Side-chain swaps in a nanobody against a Chloroflexota cyclic nucleotide-binding domain

A glutamine on a helix near the target's N terminus lies at the heart of this site, surrounded by nanobody side chains. The target is a cyclic nucleotide-binding domain-containing protein from Chloroflexota, and the binder is a 112-residue nanobody. Every structure and outcome here is computed, and none has been checked by experiment.

Target sequence: MINIEKTIGFLQKVPLFQGLKKRQLELLAKRFVEREYASGQEIVTQGQGGEGFFIIISGKAEALRQRSDGTHVVVNTFGPTDFFGELALLDDGLRTATVAAAEQTRCLVLTRWDFLGELQQDVDMSIAILQELAKRFRFALDTL

Starting nanobody: EVQLVESGGGLVQAGGSLRLSCVASGITISENRMAWYRQPPGNERDWVATIFEDSTTYADSVKGRFTVSRDNAKNTLYLQMNSLEPEDTATYYCWDNRYQIWGQGTLVTVSS

Predicted structure:
Amino acid sequence: MINIEKTIGFLQKVPLFQGLKKRQLELLAKRFVEREYASGQEIVTQGQGGEGFFIIISGKAEALRQRSDGTHVVVNTFGPTDFFGELALLDDGLRTATVAAAEQTRCLVLTRWDFLGELQQDVDMSIAILQELAKRFRFALDTL
Amino acid sequence: EVQLVESGGGLVQAGGSLRLSCVASGITISENRMAWYRQPPGNERDWVATIFEDSTTYADSVKGRFTVSRDNAKNTLYLQMNSLEPEDTATYYCWDNRYQIWGQGTLVTVSS
Repeated sequence: MINIEKTIGFLQKVPLFQGLKKRQLELLAKRFVEREYASGQEIVTQGQGGEGFFIIISGKAEALRQRSDGTHVVVNTFGPTDFFGELALLDDGLRTATVAAAEQTRCLVLTRWDFLGELQQDVDMSIAILQELAKRFRFALDTL
Repeated sequence: EVQLVESGGGLVQAGGSLRLSCVASGITISENRMAWYRQPPGNERDWVATIFEDSTTYADSVKGRFTVSRDNAKNTLYLQMNSLEPEDTATYYCWDNRYQIWGQGTLVTVSS
């Protein structure tokens, strides 16, 4: 099992967590669980509900989008320290792409339910998340 | 243009000290979560230290030896590295979480 310090190190790169304090990151890090995926296994499936947020510990994963003609195109590739599903922590919308393991892949997973549970217990964490979202939204508006 | 530029790396004897700098341009870093990572030869990039507001945190392997700080007037992040060991040999990278950007890295080699 990956130790909590390694998990905290991965979290330093996550945009959603930009404004979180050390204690808040430690609390979140304890909620991650390790999961393993075989080559070709789907980690998340397009058109299905989100399970949460994934960080690649080892291996490789690919984001695949099914075209209207039934073919798939690789739209992104994830290796060690990369992450995906950040927005799935906050909304329960359907996945827009399938993410599948391209080889034996280990992930750290934070479920939406566990994340929302932490927010419910820590108003300062919730405020920090909201403030970061507002700043990122303003940045996106400025680039239109 | 938005970029981070690391400097201050080099060859140093075990027990020595170095100070790394990361100069930011095109952005203001004063309120951002900033971090140092390092990539030893043939290995993955590992977290070293983070500064956010007045708080600093360190990986266990560098606690007590490394100090992260920043100078907001110069828009620069620093890593003071003391009591260097051969295991500290790595390329050191600066990371800005707000803008999701890396610097190009600066090589530190610690000889025995």

Numbering runs sequentially along each chain and follows no antibody scheme. The glutamine is the target's Q12. A loop follows it, carrying P15, Q18 and G19 and leading to K21 and K22, while a later helix presents E132, K135, R136 and F139. Swaps are always in the nanobody, and each design is built on and compared with the best design so far.

1. R33G with E53I scores far below the starting design. In CDR1, R33 hydrogen-bonds to the target's Q12 and to the backbone of its Q18 and L20, while E53 in CDR2 forms a salt bridge with the target's K21. Neither new residue can supply those side-chain bonds, and the variant cannot be placed reliably. Either swap could be responsible.

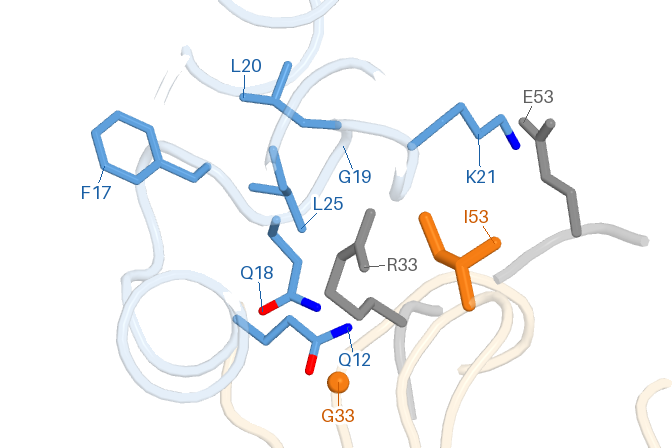
R33G and E53I near the target's Q12, Q18, L20 and K21, with old side chains in gray, new ones in orange and target residues in blue. Only one of the repeated predictions is pictured each time, with dashes for its possible hydrogen bonds; the text counts only contacts that most of the models share.

2. R33Q with R98P is predicted to be highly damaging, leaving the binding mode uncertain. Glutamine can donate hydrogen bonds but lacks the reach and charge of R33. In CDR3, R98 lies against the target's Q18 and pairs with its E132; proline cannot form that salt bridge and also constrains the loop.

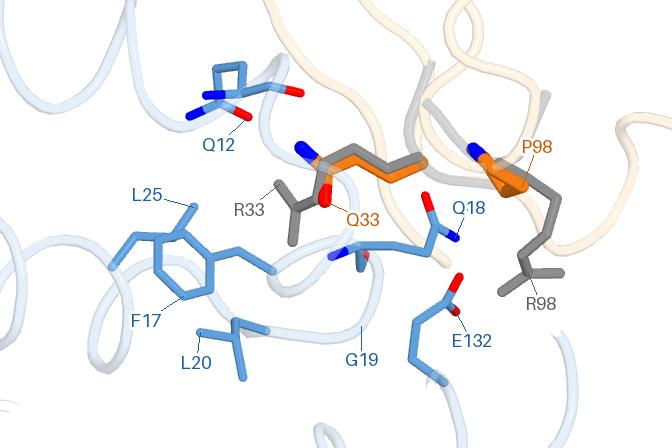
R33Q and R98P overlaid on the earlier pose, with the target's Q12, Q18, L20 and E132.

3. N32P is expected to hurt badly, and no dependable pose emerges. N32 only grazes the target's Q18, so lost contacts hardly explain the result. Proline may distort CDR1 immediately before R33.

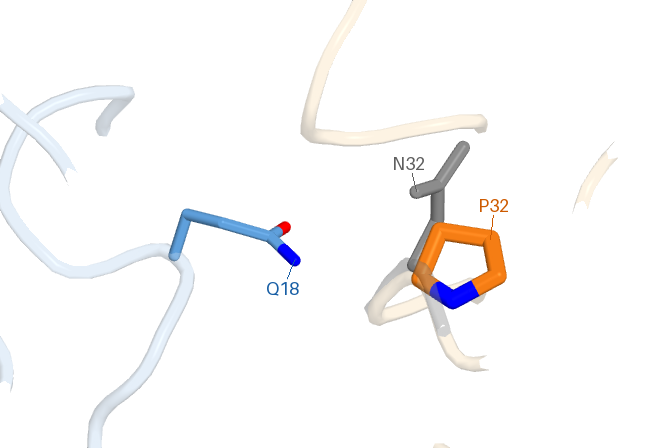
N32P overlaid on the earlier pose, beside the target's Q18.

4. N32Y with R98V scores far below the start, with no clear docking arrangement. Tyrosine adds bulk at the edge of the target's Q18, and valine gives up the salt bridge to the target's E132. Their effects cannot be separated.

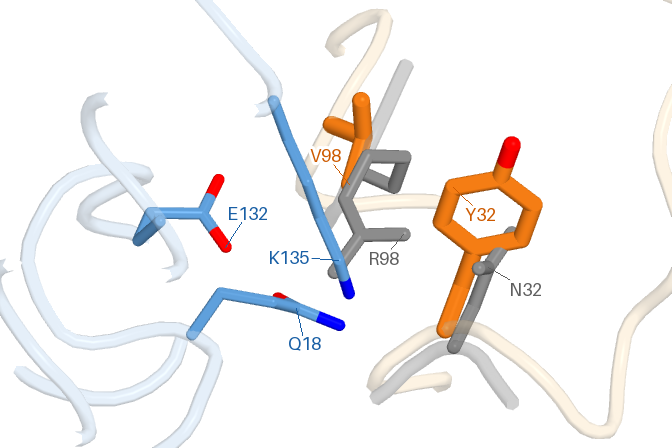
N32Y and R98V with the target's Q18, E132 and K135.

5. T57Y with A59S is predicted to stabilize the complex, giving a new best design so far. In CDR2, T57 rests only on the target's K22, whereas the tyrosine also covers Q12 and L25. Position 59 brushes the target's E5 both before and after. The broader packing of the ring is a plausible source of the gain, although the swaps are not tried separately.

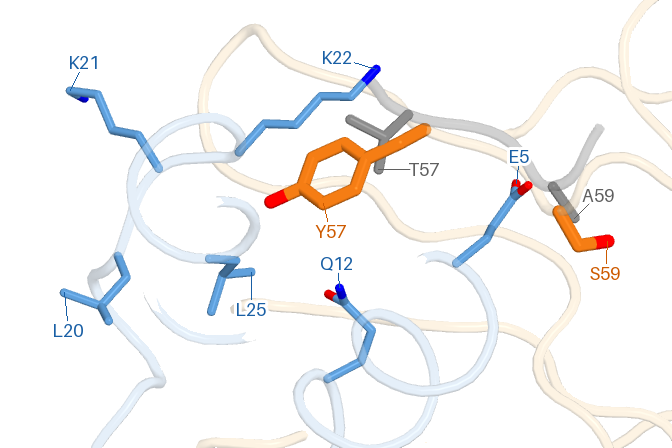
T57Y and A59S with the target's E5, Q12, K22 and L25.

6. F52I is predicted to destabilize the complex severely, and the pose becomes unreliable. F52 in CDR2 lies over the target's G19 and L20. Glycine leaves the backbone exposed, a surface that a flat ring probably covers better than branched isoleucine does.

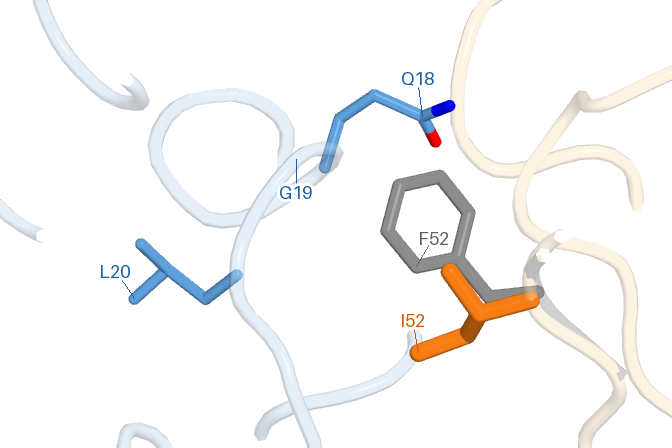
F52I overlaid on the earlier pose, with the target's Q18, G19 and L20.

7. R33T with Y99F scores far below design 5 and yields no trustworthy pose. Threonine is probably too short to bridge the target's Q12 and loop backbone as R33 does. Y99 in CDR3 packs against the target's F139, and phenylalanine keeps the ring but drops the hydroxyl. R33 is the likelier loss, though this is not isolated.

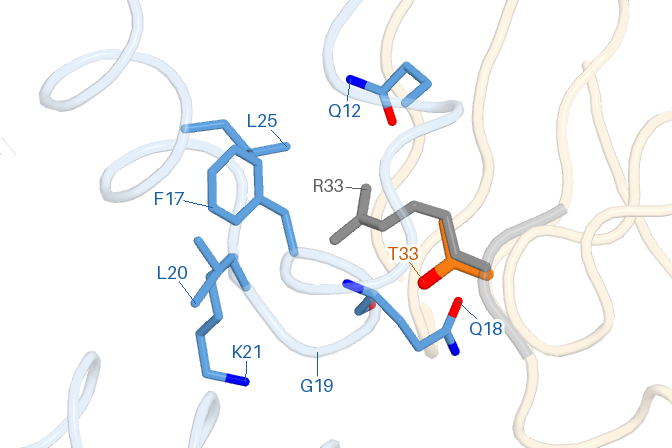
R33T overlaid on the earlier pose, with the target's Q12, Q18, G19 and L20.

8. N97A with Q100R is expected to hurt greatly, and the modelled placement is uncertain. N97 hydrogen-bonds to the backbone of the target's Q12 and V14 and to its R136. Q100 bonds to the backbone of the target's K13 and leans on P15. Alanine removes one CDR3 amide, and arginine replaces the other with a longer, charged group near a target lysine.

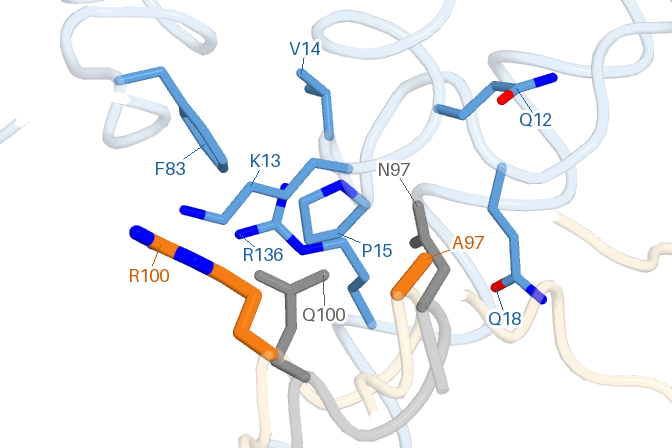
N97A and Q100R with the target's Q12, K13, V14, P15 and R136.

9. Y57E scores below design 5. Glutamate touches the target's K21 and K22 and bonds to the K22 backbone, but it forms no salt bridge and abandons Q12 and L25. The nanobody's R33 also loses some of its contact with the target's Q12 and Q18. Even beside lysines, this position seems better served by a ring than by an acid.

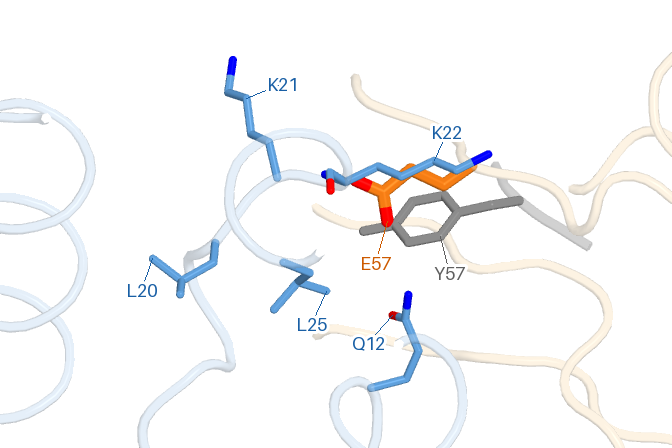
Y57E with the target's Q12, K21, K22 and L25.

10. Q100D is predicted to be very damaging. The shorter aspartate makes no lasting contact, giving up the target's K13 backbone and P15. The interface shifts as well: the nanobody's E31 gains a salt bridge to the target's K135, but R33 loses its hydrogen bond to the target's Q12. The glutamine's length and donor group probably help seat CDR3.

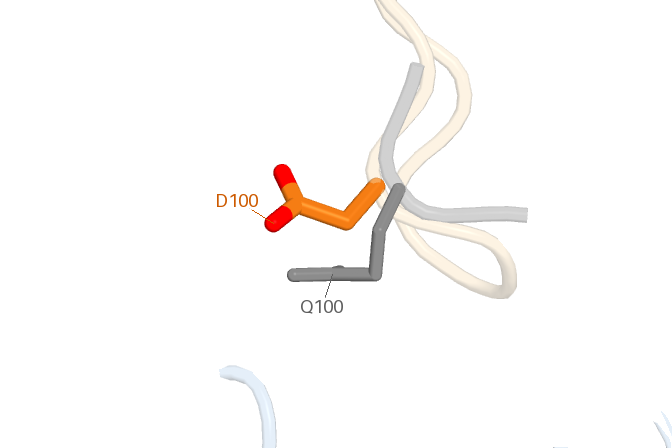
Q100D with the old binder laid onto the new pose, where no target residue is close enough to be drawn.

11. S59K scores far below design 5. Serine only skims the target's E5, and lysine finds no stable partner despite that nearby acid. The contacts do not account for so large a drop.

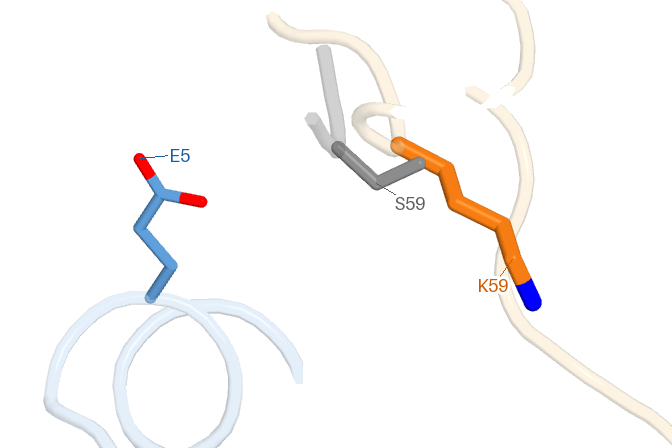
S59K beside the target's E5.

12. R98K with Y99F is predicted to destabilize the complex strongly, leaving no reliable pose. R98 pairs with the target's E132 but also sits near its positively charged K135 and R136. Lysine keeps the charge without arginine's flat end group. Y99F again removes the hydroxyl from the ring facing the target's F139, so neither swap can be blamed alone.

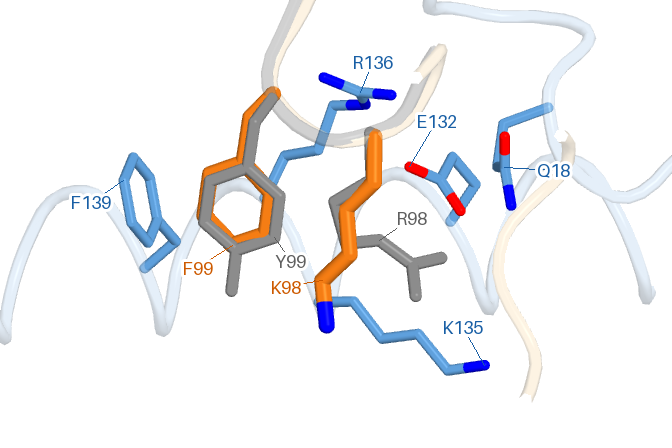
R98K and Y99F overlaid on the earlier pose, with the target's Q18, E132, K135, R136 and F139.

13. Y58N with S59D is predicted to be advantageous, and both swaps are carried forward. Y58 has only marginal contact with the target's E5, and asparagine makes no persistent contact. D59 forms a salt bridge with the target's K6. A preference for negative charge here would also fit the S59K result, but the contribution of Y58N is unknown.

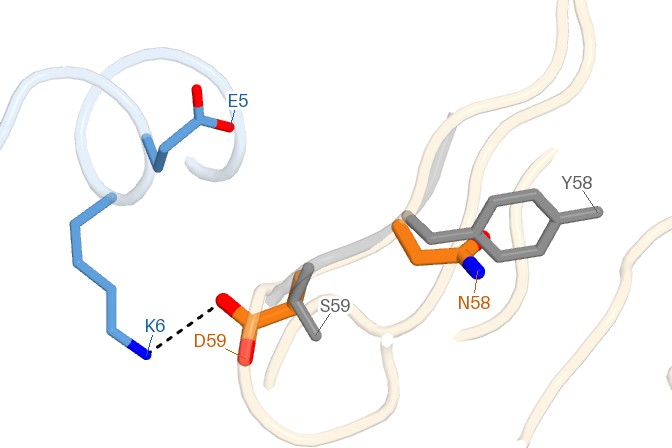
Y58N and S59D with the target's E5 and K6.

14. R98F scores above design 13 and becomes the best design so far. The salt bridge to the target's E132 disappears, but so does the like charge beside K135. The ring keeps contact with the target's Q18 and spreads over K135, R136 and F139, while the backbone at 98 and the neighbouring N97 both bond to R136. This patch appears to reward aromatic packing on long side chains more than charge pairing.

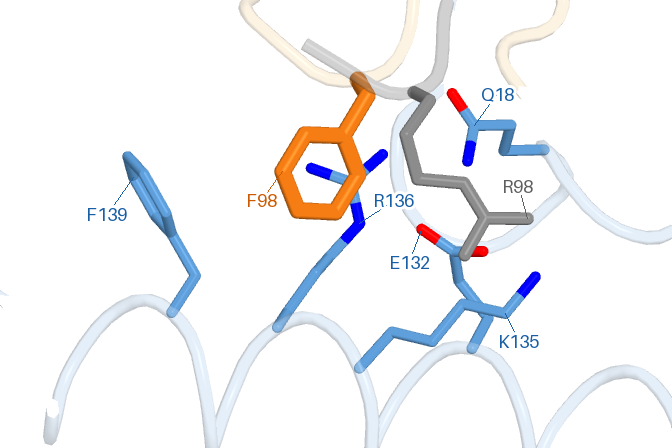
R98F with the target's Q18, E132, K135, R136 and F139.

15. F52D with Y57E is expected to hurt severely, and no convincing pose remains. F52 covers the target's G19, while Y57 here hydrogen-bonds to its Q12 and packs on Q12 and K22. Replacing both CDR2 rings with acids strips away that packing surface, in keeping with designs 6 and 9.

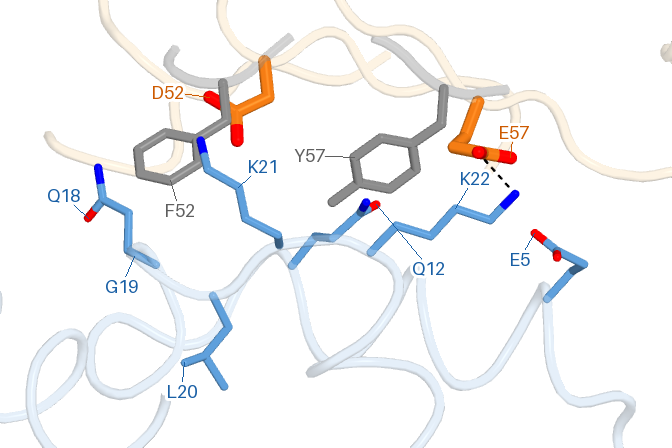
F52D and Y57E with the target's Q12, G19, K21 and K22.

16. F98L scores below design 14. Leucine retains the backbone bond to the target's R136 and packs on K135, but no longer covers Q18, R136 or F139. Hydrophobicity alone seems insufficient without the breadth of the ring.

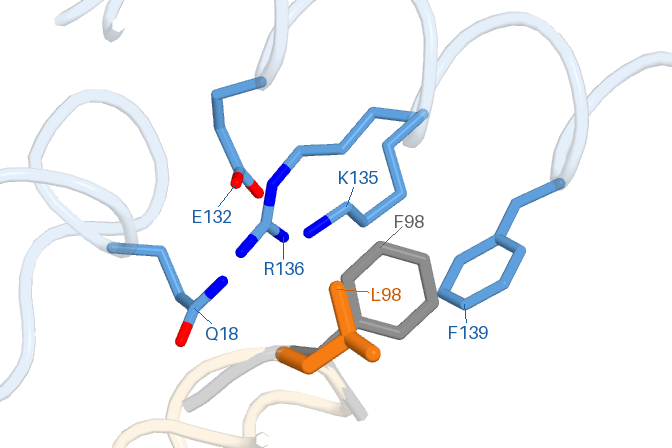
F98L with the target's Q18, K135, R136 and F139.

Design 14 is the best overall, carrying T57Y, Y58N, A59D and R98F relative to the start. It scores far above the starting nanobody, although its predicted interface is only moderately confident.

Final nanobody: EVQLVESGGGLVQAGGSLRLSCVASGITISENRMAWYRQPPGNERDWVATIFEDSTYNDDSVKGRFTVSRDNAKNTLYLQMNSLEPEDTATYYCWDNFYQIWGQGTLVTVSS

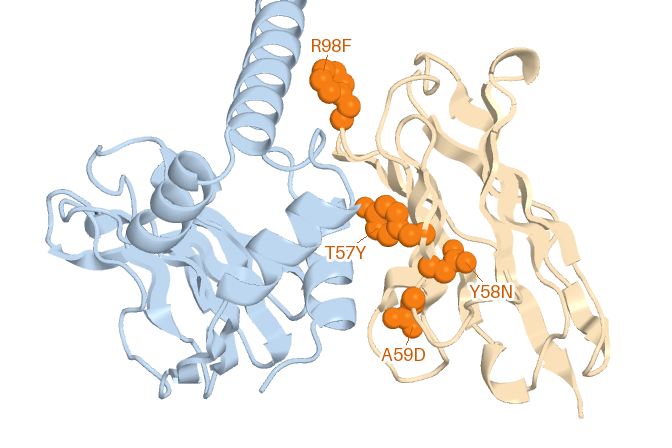
The final complex, with the target in pale blue, the nanobody in pale orange and side chains that differ from the start as orange spheres.

The predictions favor a binder with a polar centre flanked by aromatic rings. At the centre, the nanobody's R33, N97 and Q100 hydrogen-bond to the target's Q12 and the backbone from there to L20. Arginine and the two amides are best kept, although only Q100 is swapped on its own. On the flanks, the models prefer phenylalanine at 52 over the target's G19, tyrosine at 57 against its Q12 and K22, and phenylalanine at 98 across its Q18, K135, R136 and F139. The nanobody's Y99 adds packing on F139, and its framework residues Y37, W47 and W102 cover the target's helix around G9, Q12 and K13.

Aspartate at 59, together with N58, is favored more tentatively, since the final model shows it near the target's like-charged E5 and without the salt bridge to K6. The predictions argue against proline at 32, lysine at 59, aspartate at 100, and aliphatic or acidic replacements for the rings at 52, 57 and 98. A nearby charge on this target is not sufficient reason to offer the opposite one.